# Side-chain replacements in a minibinder against streptococcal arsenate reductase

The target is arsenate reductase from Streptococcus, an enzyme that converts arsenate to arsenite.

Target sequence: MEKLRVYFNPACSKCKKLQVLLAGKDLEVDWVNYLENPLSKPDIERLLAKMGAQPSALIRLSPEEQSQFSEEDLLQMMVDNPALLNRPIVERKGAAFLCRPLEIIQEKMPDYDWSEYL

The starting design is a helical minibinder of 93 residues: NNDDDDEDSEAGRAERARNAAFAKALRLLLTERRRGLSLTDPRLIRRVKRTLRNALSIENAQIAIRNFKRSASPTIREVGRLLERRLRRFIGQ

Folding the sequences together gives this model.
């Protein structure tokens, strides 16, 4: 049984749908509400490294709102305000991805059958 | 509708407005951080409060300040407490 960690906001519709989607799979999921358990700078850096991505790919701001900030600034902003973290984030042993839109899970976790719900 | 983001909901729009206002406030804090100045300086806190109040309803400003208080950064948590104290005095008067 594979173990996943999912960073989520319980008010987010995509996070609610992801909960339903994962419940039918042979997975052990650790759900982390990042608003109540905010991620440290090393935590976000670990996720970005596993994603192969820059802070701009993970911050919940439009490109226009981001344009005046460096990537280092965007990282610090997500540390400073946990509400700026985009979600849901799926973390596996050696990889991570932003599951937005939800259909990305088909590409990122092709070893599971997603056809019933997607 | 294949986009299940809360973008068109009242809650989703409010969240985006809070995030945008927070980005403006953080620009002030990032500038002062680079200058090596105190983020809890009363003058800076007043500017941050004004930025949030000008961009947000009182209710949304309170939510944004609560997010400051939930920060992984101890310094930013204190900024949130200072902002909250100033906002409470404004509302209570």
């Amino acid at each position: 049984m594979e173990k996943l960690r999912v960073y989520f906001n319980p008010a987010c519709s995509k996070c609610k749908k992801l909960q339903v989607l994962l419940a039918g799979k042979d997975l052990e999921v650790d759900w982390v509400n990042y608003l109540e358990n905010p991620l440290s700078k090393p935590d976000i850096e670990r996720l970005l490294a596993k994603m192969g991505a820059q802070p701009s790919a993970l911050i919940r701001l439009s490109p226009e709102e981001q344009s005046q900030f460096s990537e280092e600034d965007l990282l610090q902003m997500m540390v400073d305000n946990p509400a700026l973290l985009n979600r849901p984030i799926v973390e596996r042993k050696g990889a991570a991805f932003l599951c937005r839109p939800l259909e990305i899970i088909q590409e990122k976790m092709p070893d599971y059958d997603w056809s019933e719900y997607l | 509708n294949n986009d299940d983001d809360d973008e068109d909901s009242e809650a989703g729009r409010a969240e985006r407005a809070r995030n945008a206002a927070f980005a403006k406030a953080l620009r002030l804090l990032l500038t002062e951080r680079r200058r090596g100045l105190s983020l809890t300086d009363p003058r800076l806190i007043r500017r941050v409060k004004r930025t949030l109040r000008n961009a947000l309803s009182i209710e949304n400003a309170q939510i944004a300040i609560r997010n400051f208080k939930r920060s992984a950064s101890p310094t930013i948590r204190e900024v949130g407490r200072l902002l909250e104290r100033r906002l409470r005095r404004f509302i209570g008067q």

The site on the target includes basic residues (K14, R60, R87, R100), a nonpolar patch (L61, F69, M77) and a helix bearing the acids D73 and D80. All structures and changes in binding described here come from computation, not measurement. Each round tests a replacement in the binder against the reference, the best design so far.

## Round 1: D4->P

Binder D4, in the N-terminal loop, only grazes target S13. The D4->P variant is predicted to bind better and becomes the reference.

Proline rests against target A11 and C12, while binder D5 gains contact with target K14 and loses its salt bridge to R60. The ring probably stiffens the loop and supplies a small nonpolar surface.

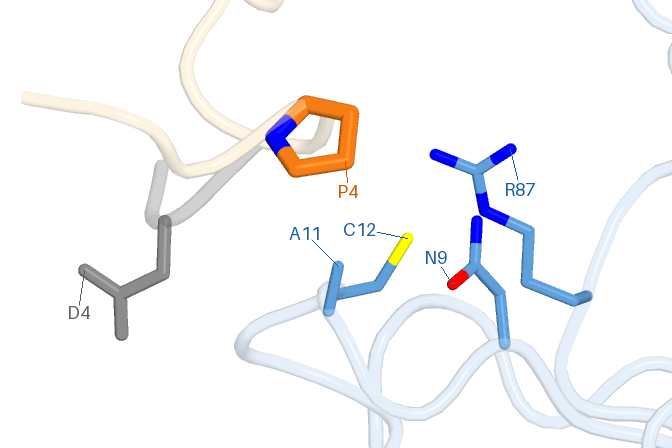
D4->P near target A11 and C12, with the old binder overlaid on the new pose (old side chain gray, new orange, target residues blue). Dashes in these pictures mark polar contacts in a single prediction; the description keeps to bonds found in a majority of the models.

## Round 2: K49->F

Binder K49, in helix 2, has no lasting contact with the target. Modelled binding moves upward after K49->F, and the replacement is carried forward.

Phenylalanine makes no lasting contact either, so the interface does not explain the gain. An effect on the binder's own fold is possible.

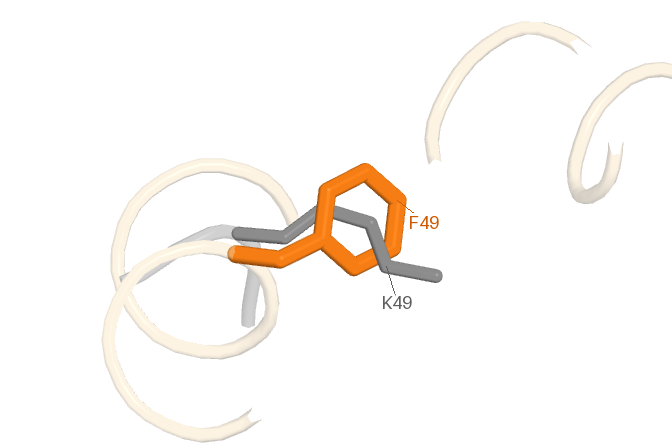
K49->F, with no target residue close enough to show.

## Round 3: R27->I

In binder helix 1, R27 hydrogen-bonds to target Q68 and lies against Q68 and F69. In the R27->I variant, predicted binding is weaker than in the reference.

Isoleucine retains only F69, and binder L26 and L30 lose some packing. A short, branched hydrocarbon cannot donate a hydrogen bond, which probably contributes to the loss.

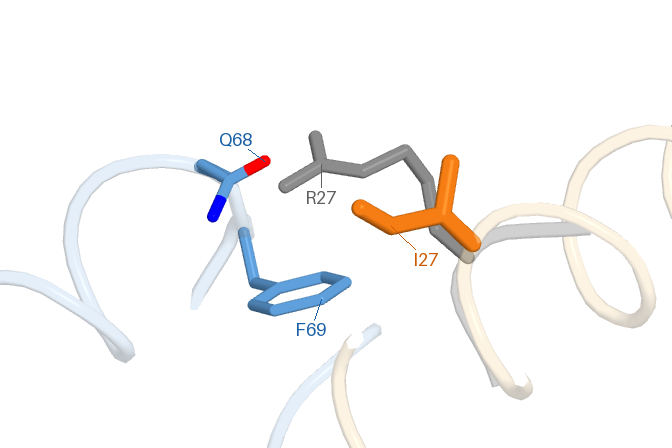
R27->I beside target Q68 and F69.

## Round 4: L30->F

One turn along, binder L30 nestles among target F69, D73, Q76 and M77. Checked in silico, L30->F looks like a downgrade, so leucine stays.

Phenylalanine loses target F69, and binder R33 loses target Q76. The rigid ring apparently fits this space less well than leucine.

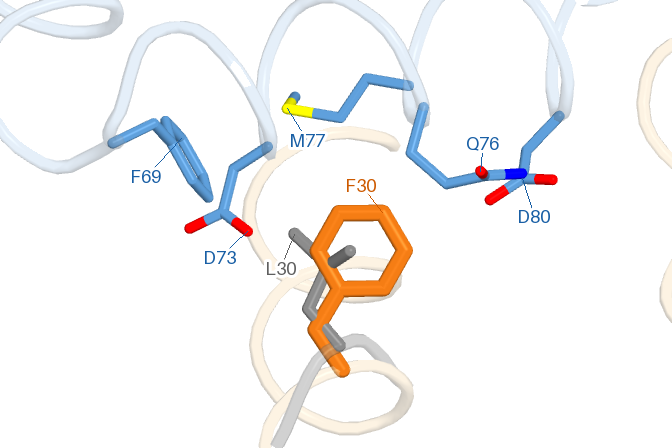
L30->F among target F69, D73, Q76 and M77.

## Round 5: A20->K

Binder A20, in helix 1, just brushes target E65. The A20->K variant brings no predicted gain or loss and is set aside.

Lysine leans on E65 without forming a salt bridge. Opposite charges may offer little when both can remain hydrated.

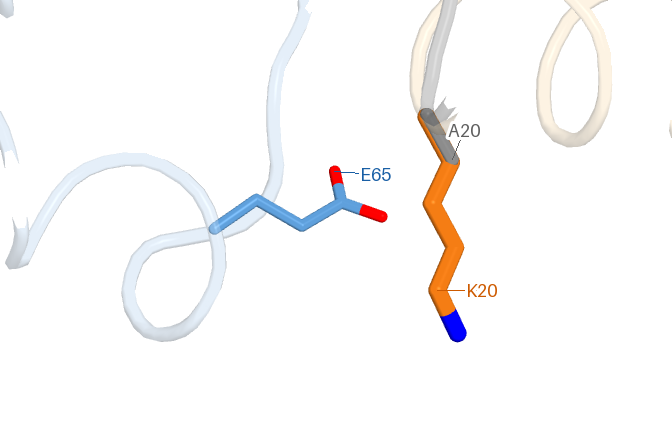
A20->K next to target E65.

## Round 6: R27->H

Histidine now replaces binder R27, the partner of target Q68 and F69. Per the model, binding moves downward from the reference.

Like isoleucine, histidine keeps F69 but loses Q68, and binder L26 and L30 shed the same contacts. Polarity alone seems insufficient: both results suggest that arginine's reach matters.

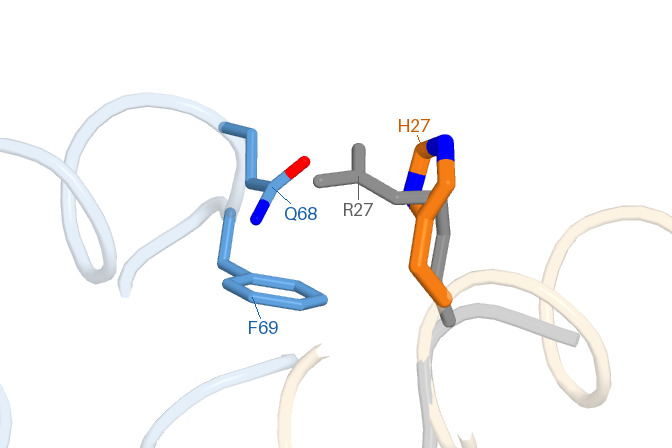
R27->H beside target Q68 and F69.

## Round 7: R33->H

Binder R33, late in helix 1, touches target Q76 and forms a salt bridge with D80. With R33->H, the computed hold on the target is weaker than the reference's.

Histidine keeps neither partner, and binder L26 and L30 again lose packing. It is probably too short, and too seldom charged, to pair with the acid.

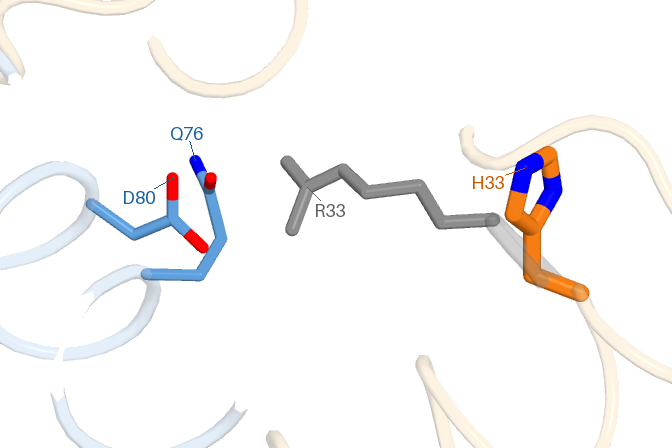
R33->H with target Q76 and D80.

## Round 8: E15->D

In binder helix 1, E15 forms salt bridges with target R60 and R87. In silico, E15->D comes out as a step down.

Aspartate pairs with R60 alone. The charge is unchanged, so the missing methylene likely puts R87 out of reach.

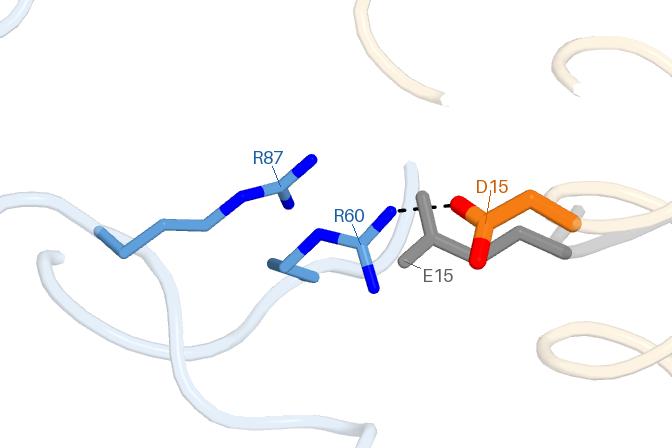
E15->D with target R60 and R87.

## Round 9: N67->Y

Binder N67, in helix 3, sits against target A83. The N67->Y variant is predicted to bind worse and is dropped.

Tyrosine adds target L35, and binder R16 and R70 gain polar contacts. However, binder A23, L26 and R33 lose their packing against target F69, D80 and Q76, respectively. These losses along helix 1 may outweigh the additions.

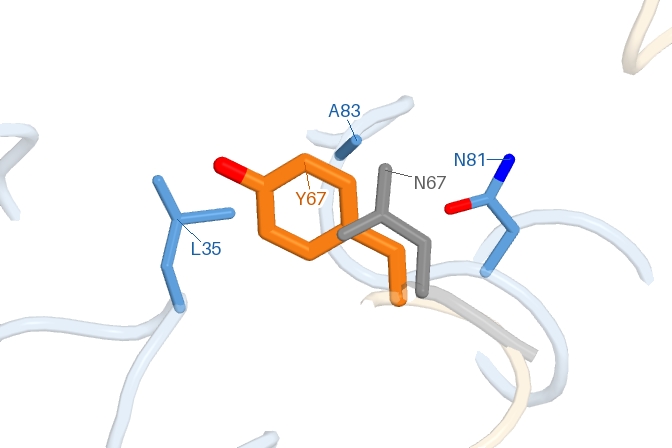
N67->Y near target L35, N81 and A83.

## Round 10: D3->H

In the reference's N-terminal loop, D3 touches target S13 and hydrogen-bonds to both its backbone and side chain. After D3->H, modelled binding falls sharply.

Histidine touches target C12 and S13 but makes neither bond. Binder P4 loses its packing, and D5 loses a hydrogen bond to the target's K14 backbone. The small carboxylate probably anchors the whole loop.

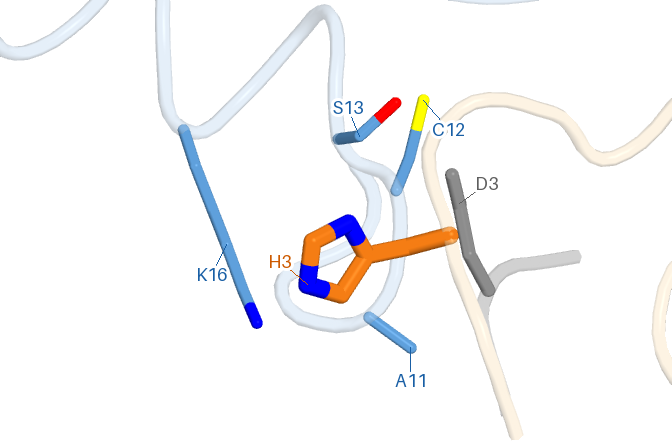
D3->H near target A11, C12, S13 and K16.

## Round 11: A23->W

Binder A23, in helix 1, meets target L61 and F69. In the A23->W variant, binding is expected to be far weaker than in the reference.

Tryptophan keeps F69 but trades L61 for Q68. Its broad, rigid rings likely cannot settle where alanine's methyl fits.

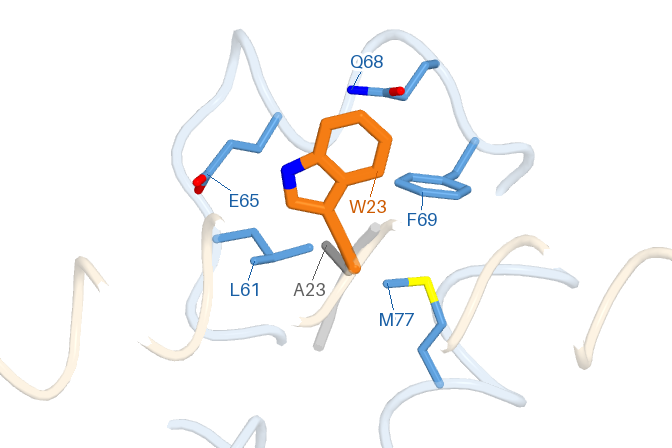
A23->W among target L61, Q68 and F69.

## Round 12: P4->D

Binder P4, which rests on target A11 and C12, reverts to aspartate. Computationally, P4->D looks like a downgrade, and proline stays.

Aspartate only skims target S13 and K14. Although binder E15 gains packing against target R60, binder D3 loses its bond to the S13 backbone. This supports the idea that proline positions the loop.

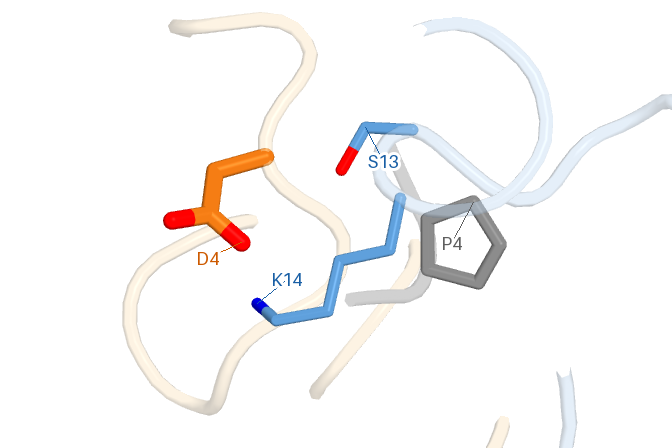
P4->D near target S13 and K14, with the old binder overlaid on the new pose.

## Round 13: F22->S

In the reference, F22 of helix 1 lies against target N81. The F22->S variant is predicted to bind far better and becomes the reference.

Serine hardly reaches N81, but binder N19 gains a hydrogen bond to the target's A83 backbone, and binder E15 settles against target R60. Removing a bulky ring from this partly polar spot may let the helix sit more snugly.

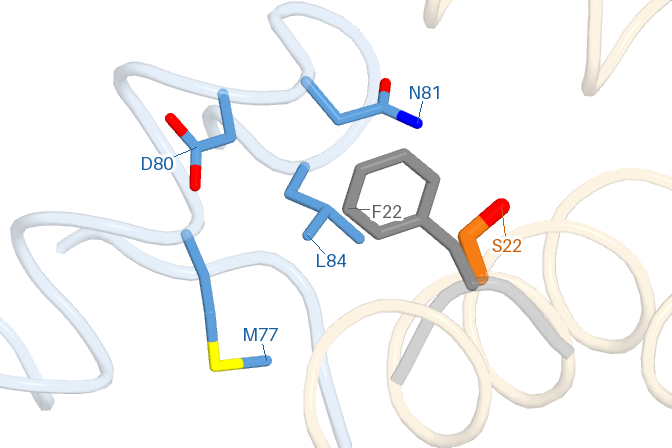
F22->S near target M77, D80, N81 and L84.

## Round 14: L26->W

Binder L26, in helix 1, contacts target M77 and D80. Per the model, L26->W moves binding downward, so leucine remains.

Tryptophan adds target F69, D73 and Q76 and hydrogen-bonds to D80. Yet binder L30 loses F69 and D73, and binder N19 loses its bond to target A83. The larger residue seems to gain at its neighbors' expense.

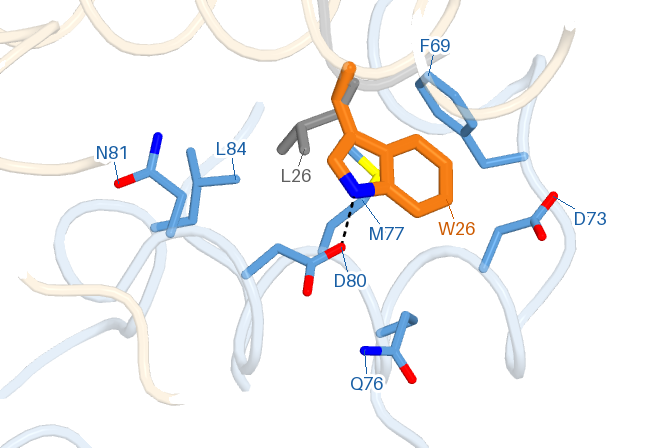
L26->W among target F69, D73, Q76, M77 and D80.

## Round 15: N67->W

Tryptophan replaces binder N67, which touches target A83. Predicted binding is about as strong as in the reference, which stays unchanged.

Like tyrosine, tryptophan adds target L35, but here the helix 1 contacts survive. That may explain why it avoids a penalty, while reaching L35 appears to earn little.

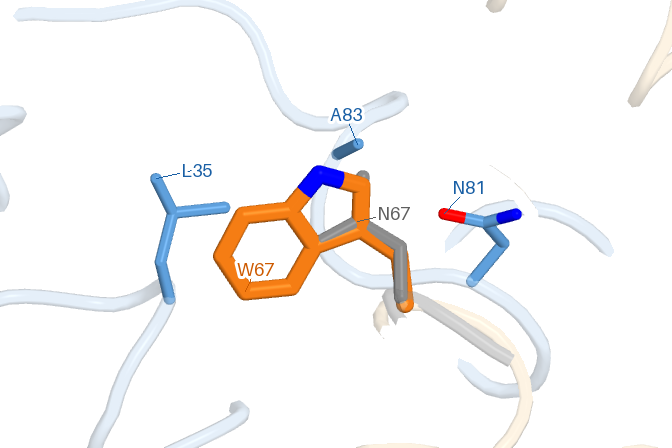
N67->W near target L35, N81 and A83.

## Round 16: A23->M

Methionine replaces binder A23, against target L61 and F69. Checked in silico, A23->M looks like a wash, and alanine stays.

Methionine keeps both partners and adds target E65 and M77, perhaps bending where tryptophan cannot. Binder N19 loses its bond to target A83, and binder R70 its salt bridge to target E36, which may cancel the benefit.

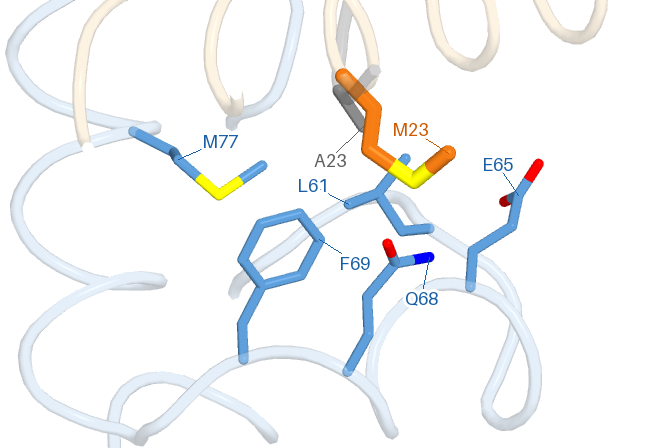
A23->M among target L61, E65, F69 and M77.

## What this target wants from a binder

The best design carries D4->P + F22->S + K49->F and is predicted to bind far better than the start, with a confidently modelled interface.

Final sequence: NNDPDDEDSEAGRAERARNAASAKALRLLLTERRRGLSLTDPRLIRRVFRTLRNALSIENAQIAIRNFKRSASPTIREVGRLLERRLRRFIGQ

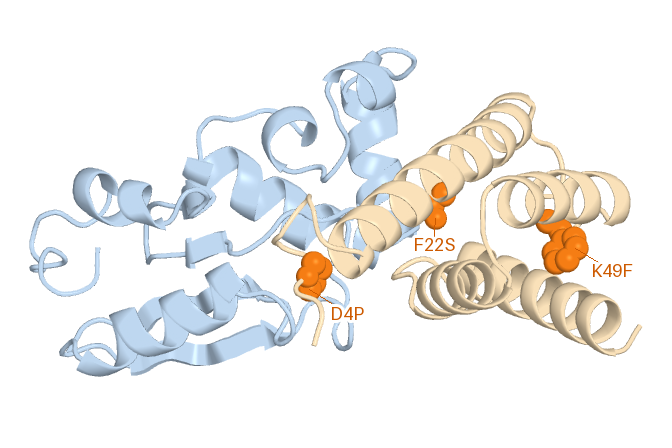
The whole final complex, with the target pale blue, the binder pale orange and side chains that differ from the start as orange spheres.

In the binder's N-terminal loop, the predictions favor aspartate at 3 to hydrogen-bond with target S13, and proline at 4 against target A11 and C12. In helix 1, they favor long charged side chains: E15 for target R60 and R87, R27 for target Q68, and R33 for target D80. Between these, they favor a small serine at 22, alanine or flexible methionine at 23, and leucines at 26 and 30. Away from the interface, phenylalanine is preferred to lysine at 49, for unclear reasons.

Binder D5, R16, R34 and R70 supply further modelled salt bridges, and N19, S71 and A72 hydrogen-bond to the target's backbone, though none is tested by replacement.

The predictions disfavor histidine at 3, shorter side chains at 15, 27 and 33, and aromatic bulk at 22, 23, 26 and 30. Rings at 67 and lysine at 20 bring no computed benefit. Across this series, a larger side chain's extra contacts tend not to pay when other binder residues lose theirs.